Reshaping a nanobody against an acyl carrier protein

The target is an acyl carrier protein from Betaproteobacteria, one of the small proteins that ferry growing acyl chains between enzymes. The site is a largely helical, hydrophobic patch with charged residues at its edges.

Target sequence: MDQEIEILKQYIRNETGHTGPIEPDDDLLKTGLLDSFSIVSLAMFAQEHFGVEFEGDDLVRENLASLSSLVALIRRRSTSE

Starting nanobody sequence: QVKLQESGGGLVQPGGSLRLSCASSVPVKDLNSTGWYRQAPGKQRELVAGIYRNGRIVYADSVKGRFTISRDDAKNTVFLQMNSLTTEDTAVYYCNALDETGDSSSWYWGQGTQVTVSS

Backbone model:
């Protein structure tokens, strides 16, 4: 069960008003669901909600462009603690 | 690789003004977005103001009417004019840019400049 995905989807819905499907692998920028600033805001929300700390080198497109990549980052930072 | 360098921070009294500068190693007109974040001790980094390539501007609600972001394409520099400062504005201010050109698309961050508002 991907509880992280559902929590992040809810954040996006709350912030954007988007009610349609959000696929975990969708590119959040290319689909227009989020812009470059709101993706960083999503990452900051994830830090606070999941109790993880992202390093500066974590904040790159490979980690932030989809919900799947962001959840993978969250899990990496959770287990290394 | 995009390099960003902030300057203009310092100590200022409440009600004062500061102007931050962010110099870019590449033309700022070619960056998908550039903007300013800030982080106070023990808090999360938050967006302050941003400007998109097409010139659209966004502000955090807490700074609207007090802060102005601008872009000088000839100088490859983004500015943040901060007026009517309060102690709540004390933070490290970071310049940020998104570059989606090529295979190495990423968000880039400057090293930060300290702004301290204290009487």
């Amino acid at each position: 069960m991907d509880q992280e995905i559902e929590i992040l989807k809810q954040y996006i819905r709350n912030e954007t008003g988007h009610t349609g499907p959000i696929e975990p692998d969708d590119d959040l920028l290319k689909t227009g669901l989020l812009d470059s600033f709101s993706i960083v805001s999503l990452a900051m929300f994830a830090q606070e909600h999941f109790g993880v700390e992202f390093e500066g080198d974590d904040l790159v497109r490979e980690n932030l462009a989809s919900l799947s990549s962001l959840v993978a980052l969250i899990r990496r930072r959770s287990t290394s603690e | 690789q995009v390099k960003l360098q902030e300057s203009g921070g310092g100590l200022v009294q409440p009600g004062g003004s500061l102007r931050l500068s962010c110099a870019s190693s590449v033309p700022v007109k070619d960056l998908n977005s550039t903007g300013w974040y800030r982080q106070a001790p023990g808090k999360q980094r938050e967006l302050v103001a941003g400007i998109y390539r097409n010139g659209r501007i966004v502000y955090a609600d807490s700074v609207k009417g007090r802060f102005t972001i601008s872009r000088d394409d000839a100088k490859n520099t983004v500015f943040l004019q901060m007026n009517s400062l309060t102690t709540e504005d004390t933070a490290v201010y970071y310049c940020n840019a998104l570059d989606e050109t090529g295979d190495s698309s990423s968000w880039y961050w400057g090293q930060g400049t300290q702004v301290t508002v204290s009487s």

All structures and changes in binding here come from computation, not experiment. Numbering runs sequentially along each chain rather than following an antibody scheme.

In the starting model, the target's Phe37 is surrounded by the binder's Ser33, Tyr37, Leu47, Tyr52 and Val58. Trp107 of CDR3 lies against target Leu29, Ile39, Val40, Val60 and Leu64, while framework Trp109 covers target Val40 and Leu59. Salt bridges join binder Arg56 to target Asp35 and binder Glu100 to target Arg61. This design is the first incumbent, and each mutant is made from, and compared with, the incumbent of the moment.

The first mutant carries E100Q, replacing the CDR3 glutamate that pairs with target Arg61. Affinity is expected to stay about the same, so the incumbent stands. The mutant cannot be placed reliably on the target, but the result suggests that this salt bridge contributes little.

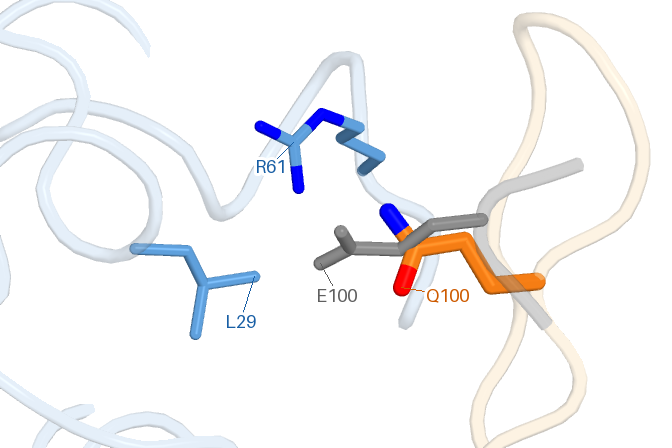
E100Q beside target Leu29 and Arg61, with the old side chain in gray, the new one in orange and target residues in blue. Only one of the repeated predictions is pictured each time, with dashes for its possible hydrogen bonds; only those that persist from model to model count as bonds in the text.

G50R puts an arginine in CDR2 where a glycine only grazes target Phe37. The replacement is expected to reduce affinity and is dropped. No trustworthy pose emerges, though a plausible reading is that a side chain has little room so close to the ring.

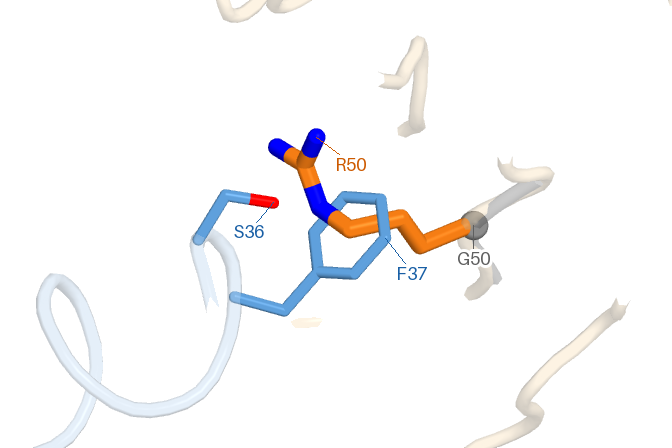
G50R near target Ser36 and Phe37, with the mutant laid onto the earlier design's pose.

In CDR1, S33R replaces a serine that hydrogen-bonds to target Ser36 and rests against target Phe37. Lower affinity is predicted, and the serine stays. The arginine's contacts are uncertain, but it is probably too long for a spot where a short polar group already reaches the target.

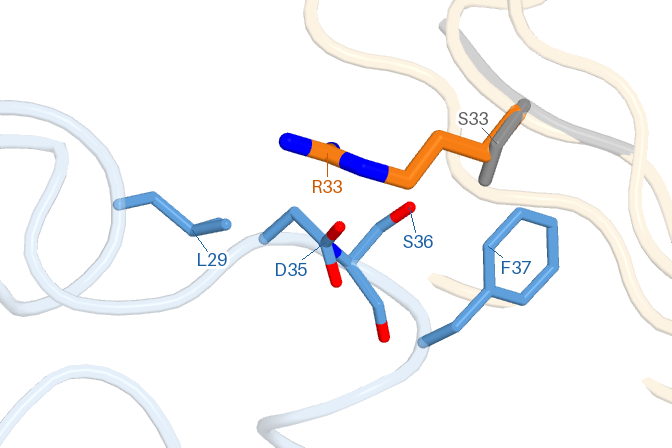
S33R superimposed on the earlier design's pose, with target Leu29, Asp35, Ser36 and Phe37.

The next mutant combines S33D, at that same serine, with V58K, at a CDR2 valine that leans on target Phe37. Together they are expected to enhance affinity, and this mutant becomes the incumbent. Asp33 keeps the hydrogen bond to target Ser36 and the contact with Phe37, while Lys58 forms a salt bridge with target Asp35. The new charge pair is an attractive explanation, but the gain cannot be assigned to either replacement alone.

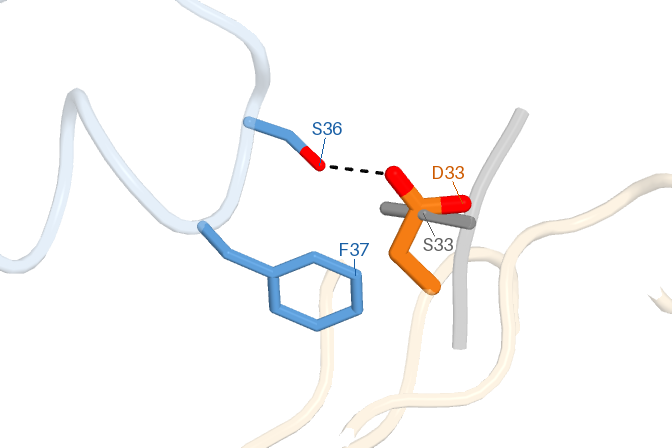
S33D with target Ser36 and Phe37.

G35L introduces a leucine at a CDR1 glycine that makes only glancing contact with target Phe37. A large drop in affinity is expected, so it is rejected. The complex has no dependable pose. My inference is that the space above the glycine is needed to accommodate the target.

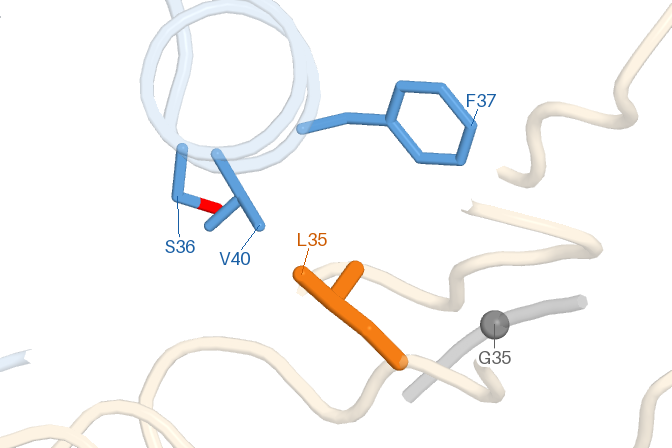
G35L near target Ser36, Phe37 and Val40.

S105G removes the side chain from a CDR3 serine whose backbone, in the incumbent, hydrogen-bonds to the backbone of target Arg61. Predicted affinity hardly moves, and the incumbent is retained. Gly105 makes the same bond, as one might anticipate for an interaction that needs no side chain.

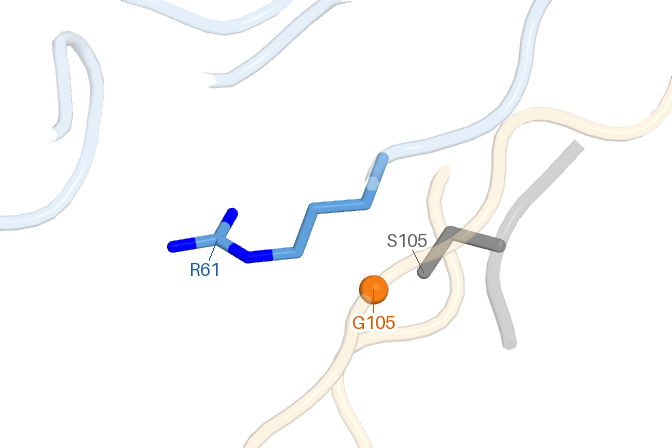
S105G beside target Arg61.

Y52T shrinks the CDR2 tyrosine that hydrogen-bonds to target Asp35 and lies against both it and Phe37. This is expected to leave affinity much as it is, and is not adopted. Thr52 still touches Phe37 but loses Asp35, while binder Lys58 gains a hydrogen bond to target Ser38, which may offset the loss.

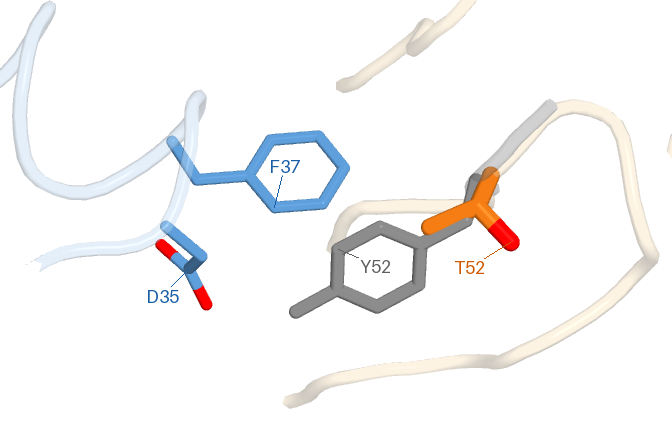
Y52T with target Asp35 and Phe37.

Next door, I51W enlarges a CDR2 isoleucine that scarcely reaches target Phe37. No real change in affinity is predicted, and Ile51 stays. The tryptophan is just as marginal to the interface, probably because this side chain points away from the target.

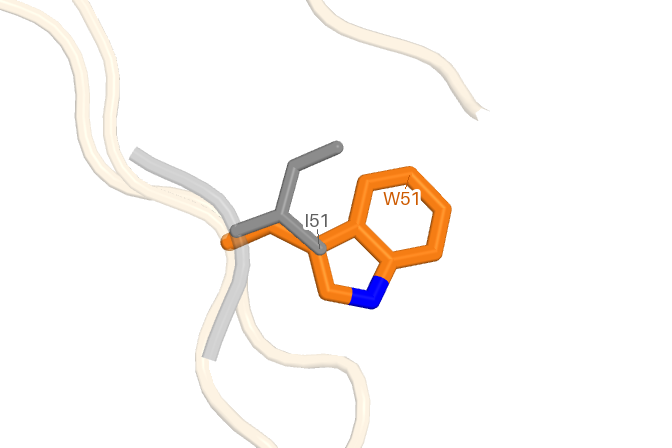
I51W, with no target residue close enough to be drawn.

T34Q and S105D come together, one at a CDR1 threonine that just brushes target Phe37, the other at the serine bonded through its backbone to target Arg61. The pair is expected to be neutral for affinity and is left behind. Gln34 remains peripheral, and Asp105 rests against Arg61 without the backbone bond. No salt bridge appears, so placing an acid beside an arginine does not guarantee one.

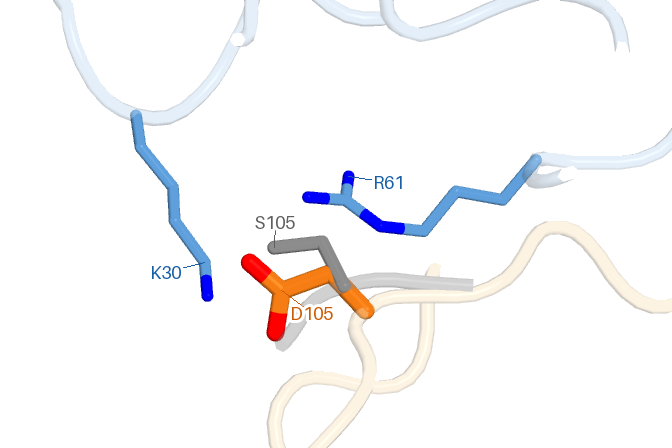
S105D near target Lys30 and Arg61, with the old binder laid onto the new pose.

G35I returns to the CDR1 glycine at the edge of target Phe37, this time with a β-branched side chain. It is expected to reduce affinity sharply, and the glycine is kept. Again the binder cannot be placed with confidence. Since leucine and isoleucine fare alike, bulk seems a likelier problem than the position of the branch.

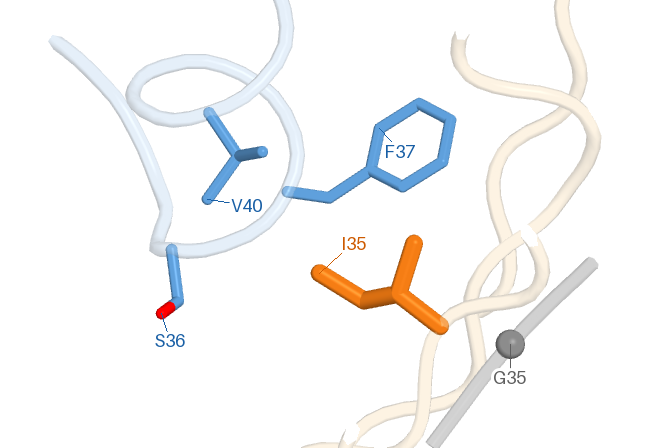
G35I near target Ser36, Phe37 and Val40.

S104T adds a methyl group to a CDR3 serine that has no consistent contact with the target. Computed affinity is essentially unchanged, leaving the incumbent in place. Thr104 finds no lasting partner either, which fits a conservative replacement outside the interface.

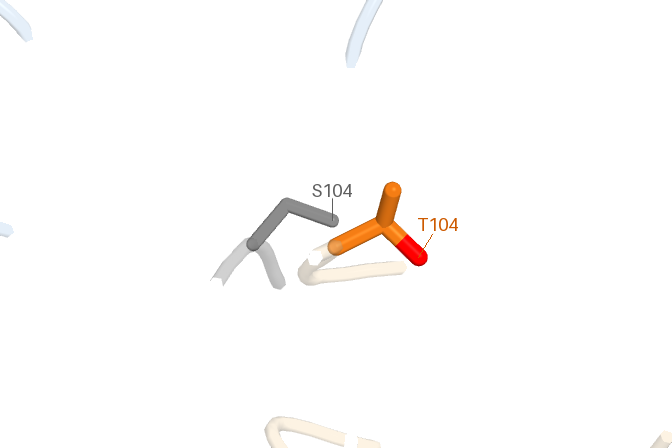
S104T, with the old binder overlaid on the new pose and no target residue near enough to draw.

Y52W puts a larger ring in place of the tyrosine that contacts target Asp35 and Phe37. Affinity is expected to be comparable, so Tyr52 remains. Trp52 touches both residues but lacks the hydrogen bond to Asp35. Meanwhile, binder Lys58 and Trp107 gain hydrogen bonds to target Ser38 and Ser36, respectively. Taken with Y52T, this suggests that the position tolerates quite different sizes and that the tyrosine's hydrogen bond is replaceable.

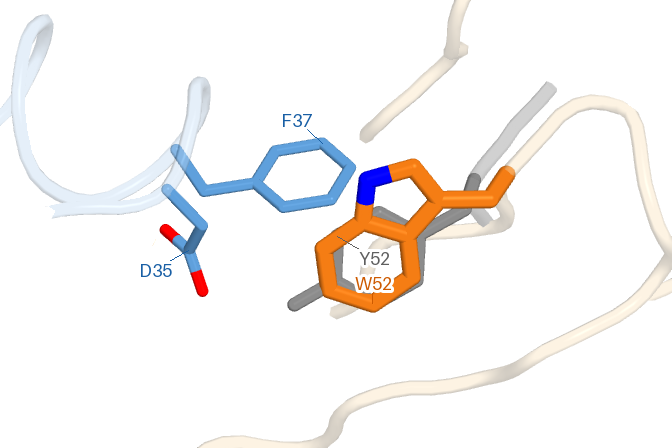
Y52W with target Asp35 and Phe37.

T34V exchanges a hydroxyl for a methyl on the CDR1 threonine that only skims target Phe37. This is expected to enhance affinity greatly, and the mutant becomes the incumbent, carrying S33D and V58K with it. Val34 still hardly meets the target, although framework Gln44 now lies against target Phe45. The local contacts do not explain so large a gain. Valine may suit the nanobody's own core better than polar threonine or glutamine and so steady the binding face, but that is conjecture.

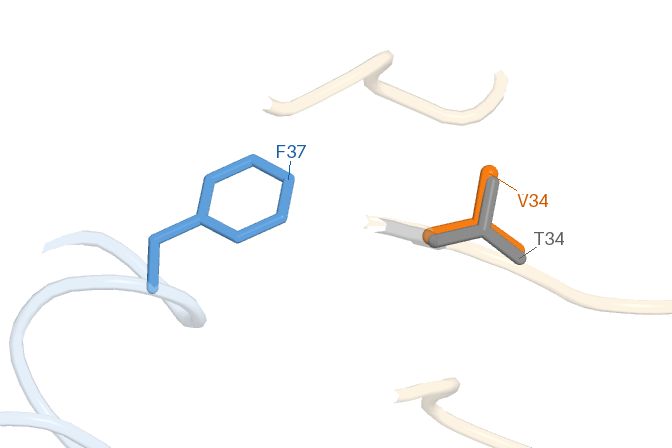
T34V near target Phe37.

D33L replaces the CDR1 aspartate that hydrogen-bonds to target Ser36 and sits against both it and Phe37. Predicted affinity falls steeply, and Asp33 is retained. There is no reliable pose to inspect, but leucine has roughly the shape of aspartate and no side-chain hydrogen bonding. Considering serine and arginine too, the position appears to need something both short and polar.

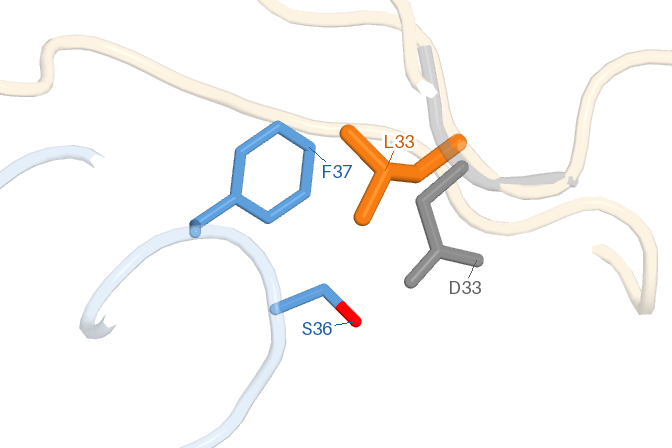
D33L with target Ser36 and Phe37.

Another mutant pairs Y52M, at the tyrosine on target Asp35 and Phe37, with N96F, at a CDR3 asparagine in slight contact with target Val40. The combination is expected to reduce affinity severely and is discarded. Met52 keeps the packing without the hydrogen bond, and Phe96 presses on target Ser36 and Phe37. Binder Tyr37 and Trp109 pick up contacts with target Phe37 and Leu59, but binder Gln44, Arg45 and Ser105 lose their interactions with target Phe45, Met44 and Arg61, respectively. Given the tolerance of position 52, I suspect that the new phenyl ring displaces the target, though neither replacement is tested alone.

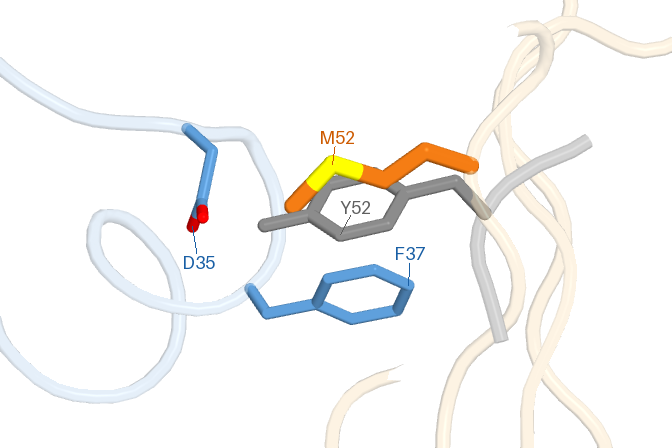
Y52M with target Asp35 and Phe37.

G50A adds a single methyl to the CDR2 glycine bordering target Phe37. Much weaker affinity is expected, and the incumbent stands. Ala50 now touches Phe37, and binder Tyr37 trades its hydrogen bond to that residue's backbone for packing. Binder Trp109 gains target Leu59, but framework Gln44 and Arg45 let go of target Phe45 and Met44. In keeping with G50R, even a methyl seems to push the ring out of its seat, so a contact gained locally may cost others farther away.

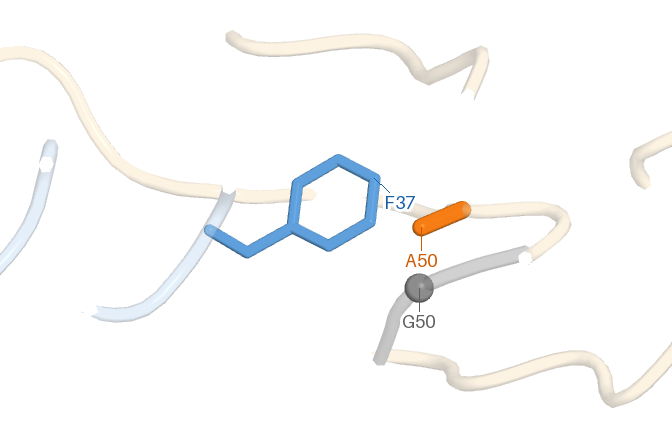
G50A beside target Phe37.

K58D reverses the charge of the lysine paired with target Asp35, and in the same mutant S105V replaces the serine bonded to the backbone of target Arg61. They are expected to reduce affinity greatly, and neither is kept. Asp58 has no stable partner, and Val105 touches Arg61 without the backbone bond. Elsewhere, binder Trp109 shifts from target Met44 to Leu59, binder Tyr37 settles against target Phe37, and binder Trp107 bonds to the backbone of target Ser36. Swapping a salt bridge for like charges is the likelier cause, although the valine may contribute.

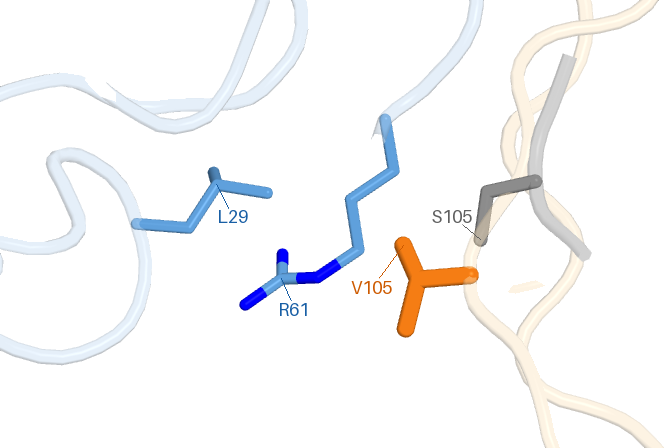
S105V near target Leu29 and Arg61.

K58F alone puts an aromatic ring in place of the lysine that bridges to target Asp35. The prediction is a large loss of affinity, so Lys58 stays. Phe58 makes no persistent contact, even with target Phe37 nearby. This single replacement supports the idea that positive charge serves better here than hydrophobic surface.

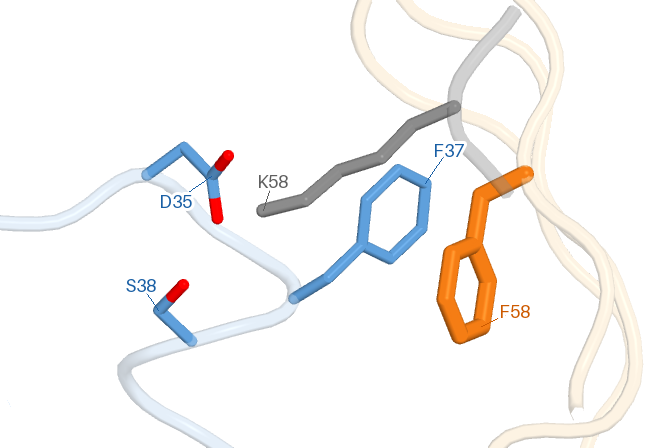
K58F with target Asp35, Phe37 and Ser38.

S106R lengthens a CDR3 serine that only just reaches target Leu59 and Val60. It is expected to enhance affinity, and the mutant takes over as the incumbent. Arg106 forms a salt bridge with target Asp57, hydrogen-bonds to the backbone of target Gly56 and lies along target Val60. Binder Asn96 also closes onto target Val40. Arginine probably suits this edge because its aliphatic stem covers hydrophobic surface while its charged tip reaches partners too distant for serine.

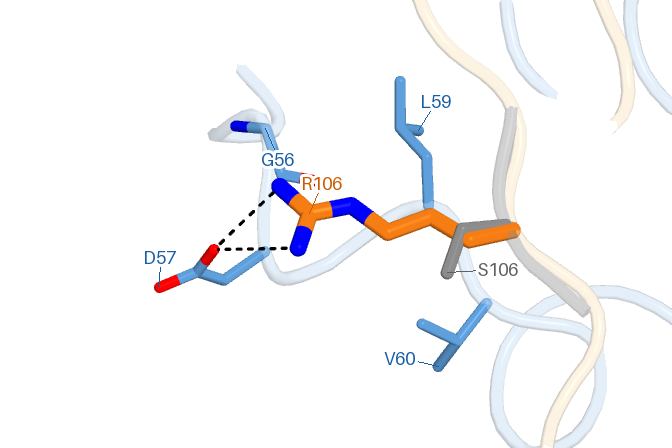
S106R with target Gly56, Asp57, Leu59 and Val60.

The best design overall therefore carries S33D, T34V, V58K and S106R. Its interface is modelled with confidence, and its affinity is expected to be far higher than that of the starting nanobody.

Final sequence: QVKLQESGGGLVQPGGSLRLSCASSVPVKDLNDVGWYRQAPGKQRELVAGIYRNGRIKYADSVKGRFTISRDDAKNTVFLQMNSLTTEDTAVYYCNALDETGDSSRWYWGQGTQVTVSS

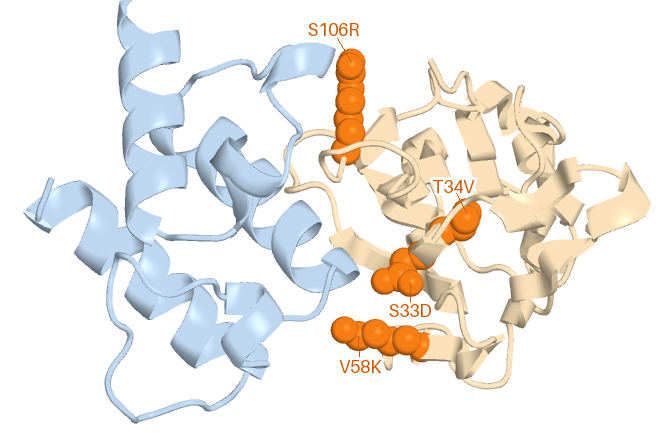
The whole final complex, with the target in pale blue, the binder in pale orange and the side chains that differ from the start as orange spheres.

For this target, the predictions favor a binder that covers the hydrophobic patch with aromatic rings and leaves room for target Phe37. Binder Trp107 spreads across the surface around target Leu29, Ile39, Val60 and Leu64, and Trp109 covers target Val40 and Met44. Binder Asp33, Leu47 and Tyr52 surround the Phe37 ring while Tyr37 bonds to its backbone. Framework Gln39, Gln44 and Arg45 extend the interface to target Glu48, Phe45 and Met44. The tryptophans and these framework residues are never varied, so their importance rests on modelled contacts alone.

Around that core, the predictions favor long, positive side chains at binder positions 58 and 106, facing target Asp35 and Asp57. They also favor a short hydrogen-bonding residue at position 33 for target Ser36, and valine at 34, apparently for an indirect reason. Binder positions 51, 52, 100, 104 and 105 accept the single replacements tried without predicted gain. The changes to avoid are adding a side chain at binder Gly35 or Gly50, a long or hydrophobic residue at 33, an aromatic or probably an acidic one at 58 and, more tentatively, a bulky ring at 96.